The binder covers a mostly helical surface of Archaeoglobus Translin, where exposed hydrophobic side chains lie among charged and polar ones. It is a minibinder of 63 residues and meets this surface with its second and third helices.

Target sequence: MRIEDCRVRLEELERAREELLKLSRELRILASKAIVAIHEDKFELADENIMKGAEIIARLREFQRFPEIFSITLEPMQEFAEAIFFEKAVKGDFDFSMDFEISHSAFITGLADAIGELRRFALSKMISNELEKAEEILGIMERIYSELLSFASFPDKLVPNLRQKLDVARAGIERTKSDLLTAKLYASLDRNR

Starting binder sequence: GEEEIEEMMAKALEMIENGEDKDDVFNPMLATRRAVRRSGSKKLDKQWKPLYRKYVKFLAENP

Computed backbone of the complex, before any changes:
């Protein structure tokens, strides 16, 4: 290895990094749009954004040969996984799998983050008096949490912030239980009038 | 009365527009929806729907 070999590689990494940042920004936008669409019950629009995001994922995988910068993709992949798992959960699909590969940590941490989106979805259903749906979502939140508990034993460097994300998820689950009881109480009182 | 319920809707909307904590907006929204339903008012029900749509969008927004 010579000094000039370092210059050539670093110039290549600089160009690759610029493209990774661009693709990562695009993926985050698509994930955000999918999540919004899911909350609005616009599943065709959500699916369209997810399909576009899958194309970005395929392009991101080509950058695995640049391990020095590949970590740029972890948060975007996590957010995209969150959108996918959020939609699956809302549709009652408990097979949290996908047809393409992302970083394993992003898969797990994205699934953990989906619990937060599920809480928000359940809140909207409680307000619209869809209490059976809200209770179904709460059950899904608990199932996901239970499946992820054993992953908390992995070192933080391998699965970043998972323990913190699960603590947040646990608090969200308990708050959702309380909110659902309040909503059910009001529904019961209104029926008895 | 009807004016009181309209004031409840205005307060919930203000909390949403000010970007208050999503967890703090839930109880005002729940109480407002309950008051609208108990009123039996078609006018208030029509006013409720756009507020609910704004609430859903608010929940969908990142923090």

Binder helix 2 runs from the target's R119, R120 and R175, across L123, M126 and I127, to Y186 and D190. Helix 3 also covers the target's L123 and I127, and reaches its S124, V36, H39 and E40.

All structures and effects described here are computed predictions of the interface, not measurements. Each variant is compared with the parent sequence, meaning the best design up to that point.

## N62S

Binder N62, in the C-terminal loop, only grazes the target's E117 and R120. The predicted effect of N62S on binding is positive, and the variant becomes the parent sequence.

Serine still just brushes R120, but binder P63 now rests against that arginine, while binder L30 loses the target's T182. The smaller residue may let the tail settle closer.

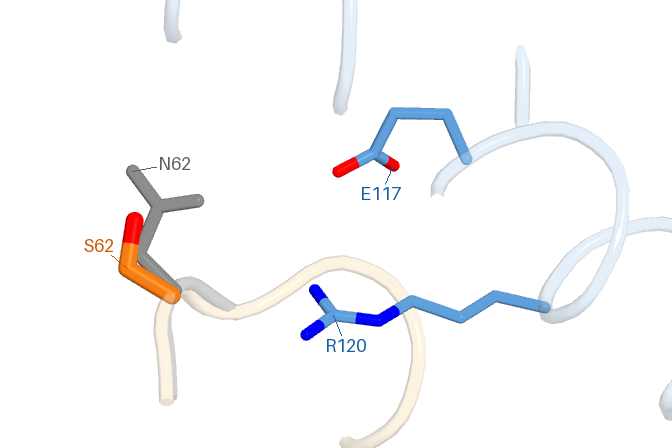
N62S near target E117 and R120, with the old side chain gray, the new one orange and target residues blue. Throughout, dashed lines are the polar contacts of just the one model drawn; the text counts only contacts that most of the models share.

## R33H+A60N

Binder R33, in helix 2, skims the target's I127, and A60, in helix 3, sits against the target's V36 and H39. The modelled interaction of R33H+A60N loses a great deal of strength against the parent sequence.

H33 hydrogen bonds to the target's I127 backbone and N60 to its H39. However, N60 leaves V36, and binder E61 loses its backbone hydrogen bond to target R120. Asparagine may crowd a site suited to alanine, though either mutation could be responsible.

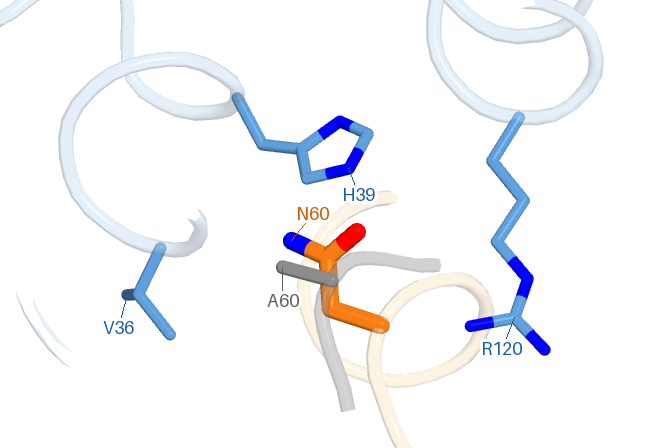
A60N with target V36, H39 and R120.

## D23W+F26R

In binder helix 2, D23 forms salt bridges with the target's R119 and R175, and F26 lies across its L123, M126, I127 and D179. Compared with the parent sequence, D23W+F26R is predicted to reduce affinity sharply.

No reliable bound arrangement emerges. The pair removes a favorable charge pairing and puts a charge on a largely hydrophobic patch, and either could be costly.

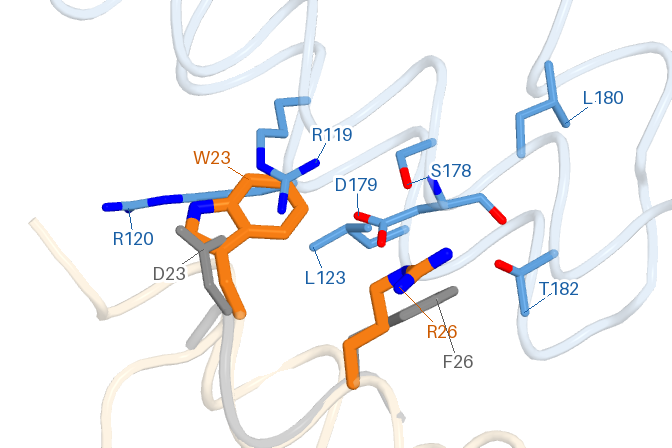
D23W+F26R overlaid on the parent pose, near target R119, R120, L123 and D179.

## M29I+L30V

Binder M29 and L30, in helix 2, both touch the target's I127, and L30 extends to its A183 and Y186. When M29I+L30V is applied, contact with the target is expected to weaken greatly.

The binder cannot be placed with confidence. Both replacements are hydrophobic but shorter and branched near the backbone, so lost reach is plausible, although their effects cannot be separated.

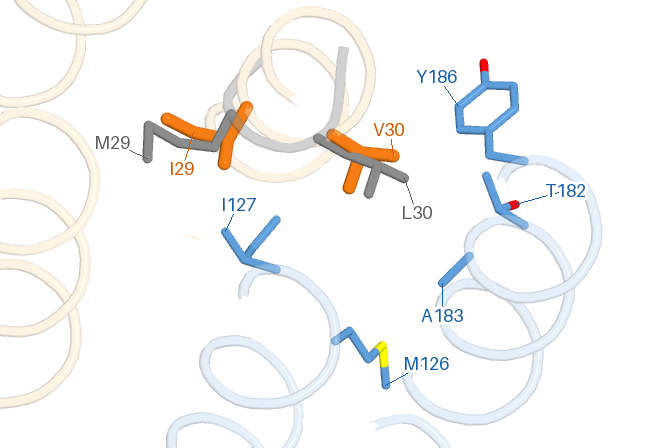
M29I+L30V with target M126, I127, A183 and Y186.

## F26A

This mutation trims away the binder ring that covers the target's L123, M126, I127 and D179. The predicted effect of F26A on binding is strongly negative.

The model finds no convincing way to dock the variant. Because nothing else changes, the loss can be assigned to position 26, where a methyl group probably leaves the hydrophobic patch uncovered.

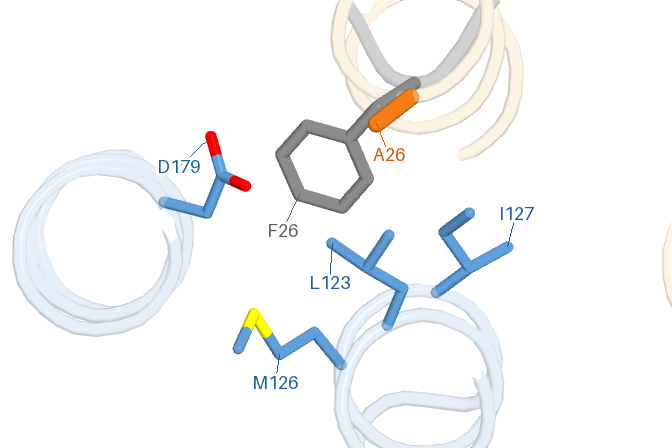
F26A with target L123, M126, I127 and D179.

## L30N

Binder L30, which spans the target's I127, A183 and Y186, becomes a polar residue of similar size. The computed interaction of L30N is far weaker than that of the parent sequence.

Of those partners, asparagine keeps only I127, and binder P63 comes away from target R120. An amide is costly to strip of water, and this nonpolar site probably offers little in return.

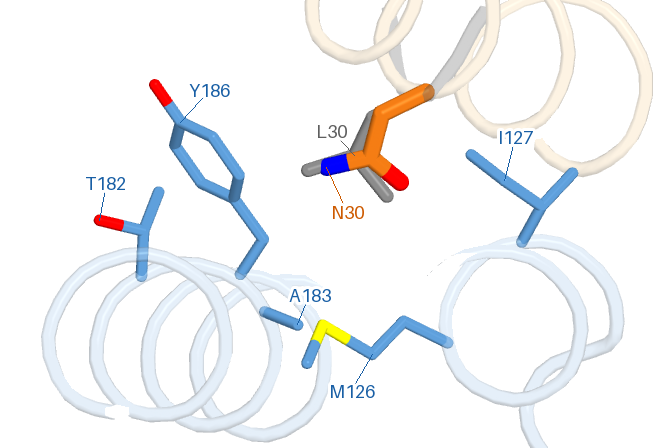
L30N with target I127, A183 and Y186.

## Y52K

Binder Y52, in helix 3, hydrogen bonds to the backbone of the target's S124 and leans on S124, I127 and S128. Y52K is predicted to reduce affinity relative to the parent sequence.

Lysine retains just I127 and loses the hydrogen bond, while binder F26, V56 and L59 each shed some contact. A flexible, charged chain seems a poor substitute for a broad ring with a well-placed hydroxyl.

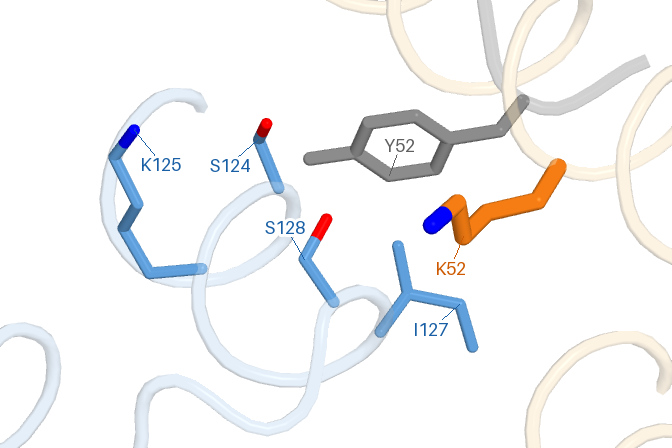
Y52K with target S124, I127 and S128.

## Y52H

Here the same binder tyrosine, lying over the target's S124, I127 and S128, gives way to a smaller ring. With Y52H, the modelled contact with the target weakens.

Histidine touches and hydrogen bonds to S128 but reaches neither S124 nor I127. Together with the lysine variant, this suggests that tyrosine's value lies in spanning the site and reaching the S124 backbone.

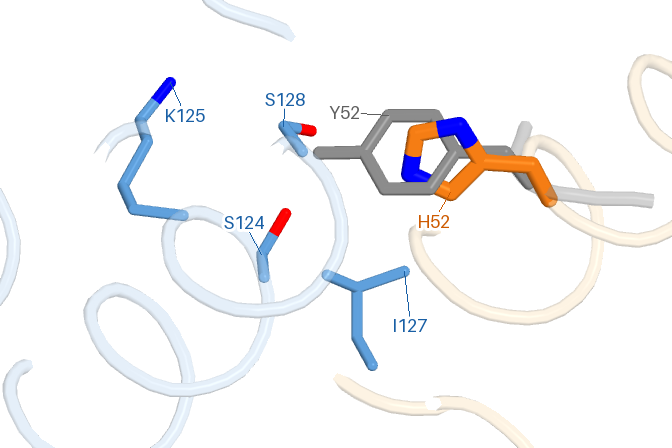
Y52H with target S124, I127 and S128.

## F26L+R34Q

Binder F26 covers the patch around the target's M126. Further along helix 2, R34 lies against the target's Y186 and forms a salt bridge with D190. The predicted effect of F26L+R34Q on binding is strongly negative.

Leucine keeps the target's L123, I127 and D179 but misses M126. Glutamine keeps Y186 and hydrogen bonds to D190, while binder R37 replaces R38 in pairing with that aspartate. Given F26A, the missing ring is a likely cause, though it is not isolated here.

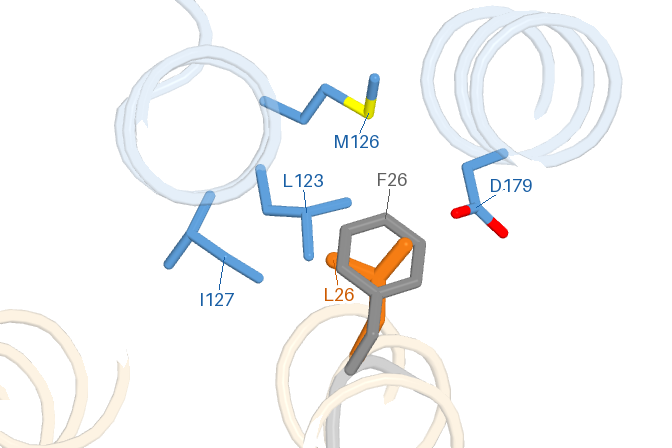
F26L with target L123, M126, I127 and D179.

## R34H+K57R

Binder R34 engages the target's Y186 and D190, while K57, in helix 3, makes only glancing contact with the target's E40. The modelled interaction of R34H+K57R gains strength over the parent sequence, and both mutations are carried forward.

Histidine stays against Y186 and hydrogen bonds to D190. R57 forms a salt bridge with target E40 and lies along target V36, and binder L30 regains target T182. Arginine's longer reach may explain the gain, but neither mutation is tested alone.

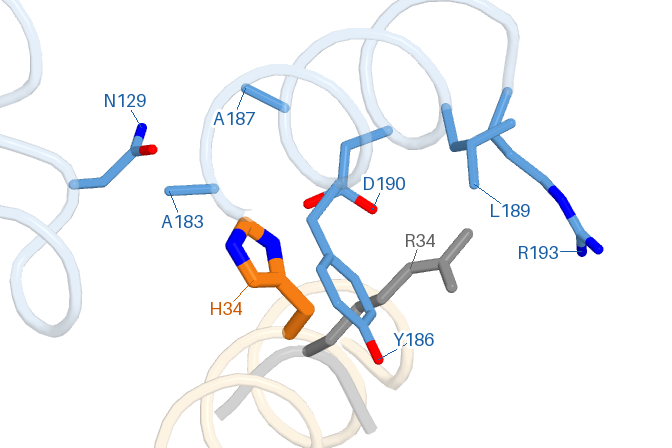
R34H with target Y186, D190 and R193.

## L59F+A60V

Near the end of binder helix 3, L59 nestles among the target's R120, L123 and S124, with a backbone hydrogen bond to R120. Binder A60 meets the target's V36 and H39. L59F+A60V is predicted to lower affinity greatly compared with the parent sequence.

F59 touches only target R120 and V60 only target V36, and the backbone hydrogen bonds from binder positions 59 and 61 disappear. Larger side chains making less contact suggest that the added bulk props the helix away.

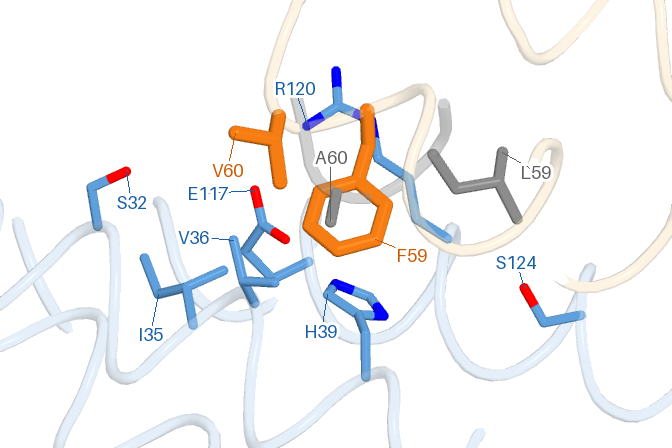
L59F+A60V with target V36, H39, R120 and S124.

## R37K

Binder R37, in helix 2, lies just within reach of the target's N129 and D190. When R37K is applied, predicted contact with the target persists essentially unchanged, and the parent sequence keeps arginine.

Lysine rests against D190. This peripheral position appears to accept either long, positive side chain.

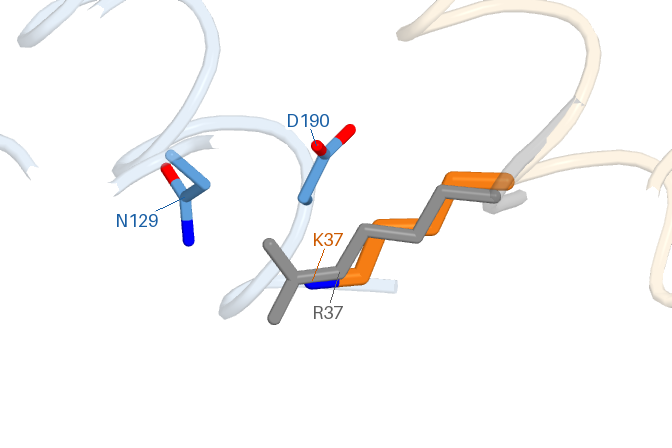
R37K with target N129 and D190.

## L30N+A31M

Binder L30 now contacts the target's I127, T182, A183 and Y186, and its neighbor A31 hardly meets Y186. The computed effect of L30N+A31M on binding is strongly negative.

Asparagine keeps I127 and Y186 but loses the rest, and methionine gets no better hold on Y186. The result echoes L30N alone, so the polar residue is probably the main liability.

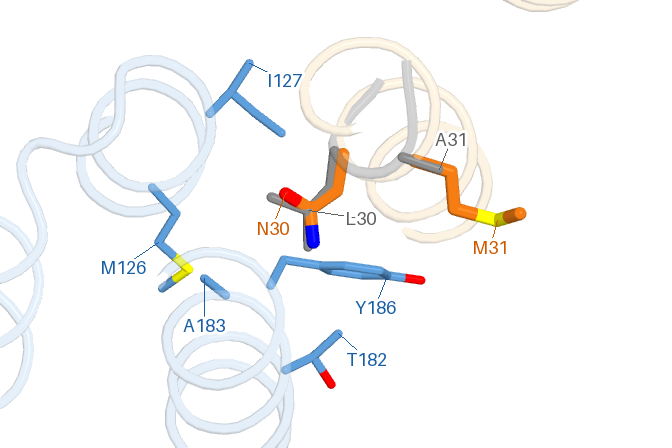
L30N+A31M with target I127, T182, A183 and Y186.

## L30D+R57H

Binder L30 occupies the site between the target's I127 and Y186, while R57 contacts the target's V36 and pairs with its E40. The predicted interaction of L30D+R57H loses much of the parent sequence's strength.

No trustworthy complex is obtained. Burying a carboxylate should cost even more than burying an amide, and histidine is unlikely to preserve the salt bridge, so both mutations may contribute.

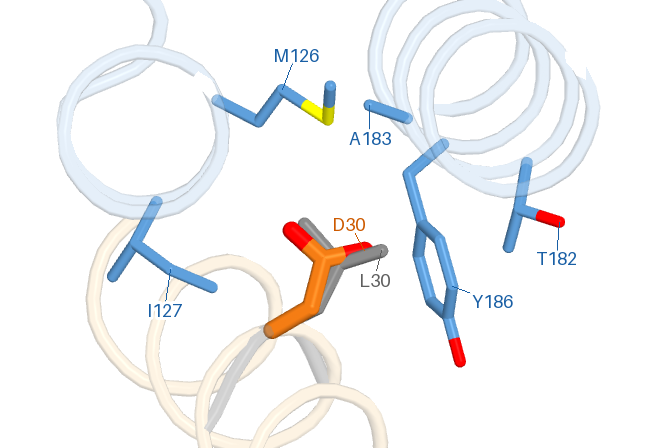
L30D overlaid on the parent pose, with target I127, T182, A183 and Y186.

## L30I+R33L

Binder L30 bridges the target's I127, T182, A183 and Y186, and R33, a helical turn away, scarcely touches I127. Compared with the parent sequence, L30I+R33L is predicted to preserve affinity, and it is not adopted.

Isoleucine keeps all of leucine's partners except T182, while L33 settles onto target I127 and N129. Position 30 seems to tolerate a hydrophobic residue of equal size, although a gain at 33 could mask a loss.

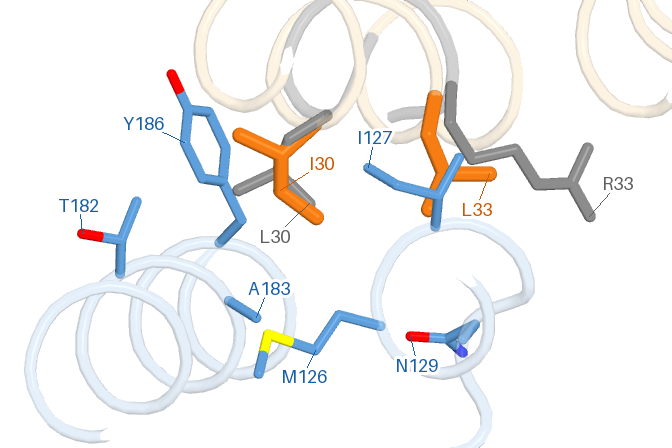
L30I+R33L with target I127, N129, A183 and Y186.

## K22I+R33M

Binder K22, in helix 2, lies against the target's R120, bringing positive charges together, and R33 sits at the fringe of target I127. With K22I+R33M, contact with the target is expected to strengthen, and this becomes the parent sequence.

Isoleucine keeps the R120 contact without the charge, and methionine covers I127 and N129. Binder A31 and R37 close onto target Y186 and N129 respectively, and binder S62 takes over E61's backbone hydrogen bond to R120. Relieved repulsion and extra hydrophobic contact are both plausible causes.

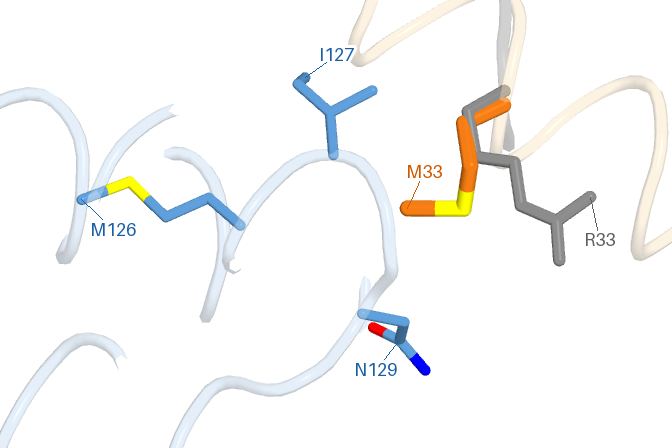
R33M with target M126, I127 and N129.

## D23T+A31Q

Binder D23 holds salt bridges to the target's R119 and R175, and A31 now touches its Y186. The predicted effect of D23T+A31Q on binding is neutral, so the parent sequence stands.

Threonine trades the salt bridges for a hydrogen bond to R119, and glutamine adds one to Y186. Either these changes offset each other or the salt bridges contribute less than their appearance suggests.

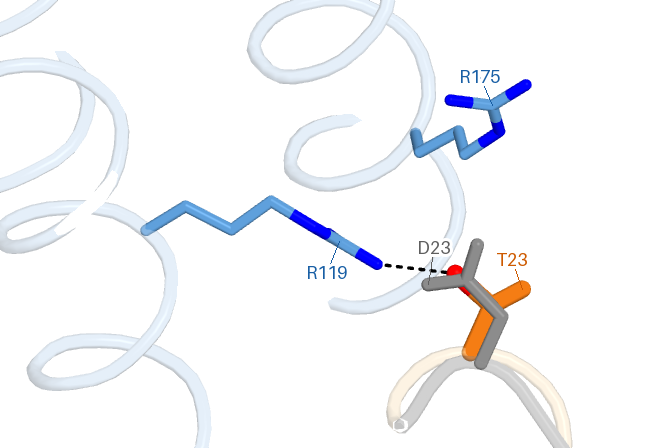
D23T with target R119 and R175.

## F26S+L59M

Binder F26 and L59 approach the target's L123 from different helices, with F26 also covering M126, I127 and D179, and L59 touching R120 and S124. The modelled interaction of F26S+L59M falls far below that of the parent sequence.

Serine merely brushes I127, and methionine keeps R120 and S124 but loses L123. F26A suggests that removing the ring could suffice to explain this, leaving methionine's own effect uncertain.

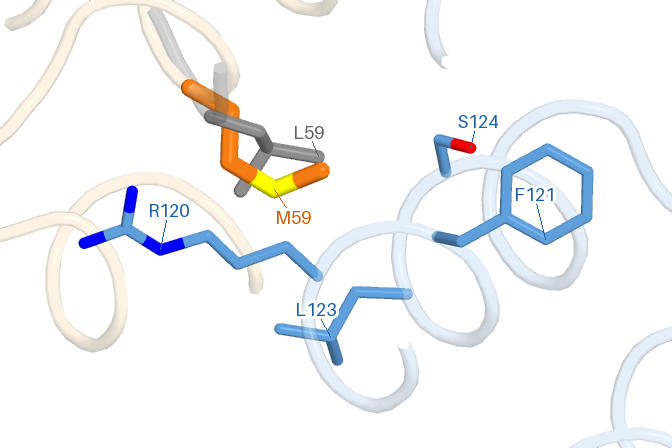
L59M with target R120, L123 and S124.

## What the predictions favor

The best design carries K22I+R33M+R34H+K57R+N62S. It has a confidently modelled interface and is predicted to bind far better than the starting sequence.

Final binder sequence: GEEEIEEMMAKALEMIENGEDIDDVFNPMLATMHAVRRSGSKKLDKQWKPLYRKYVRFLAESP

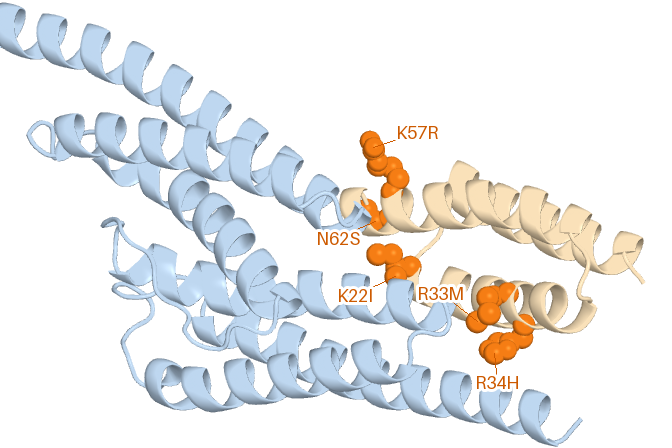
The final complex, with the target pale blue, the binder pale orange and side chains that differ from the start as orange spheres.

The predictions favor a hydrophobic center over the target's L123, M126 and I127, extending to Y186. The binder supplies it with phenylalanine at 26, leucine or possibly isoleucine at 30, and tyrosine at 52, which also hydrogen bonds to the target's S124 backbone. Binder M29, W48 and Y55 surround target I127 too, but are not tested individually.

At the rim, the favored binder has uncharged, hydrophobic residues at 22 and 33, histidine at 34 facing target D190, and arginine at 57 facing target E40, although these arrive in pairs and share the credit. Serine is preferred to asparagine at 62. Binder positions 23, 31 and 37 appear more forgiving.

The predictions argue against losing the ring at 26, placing polar or charged residues at 30, or replacing Y52 with lysine or histidine. More tentatively, they discourage added bulk at 59 and 60. New hydrogen bonds at the edge are unlikely to make up for a poorer fit at the center.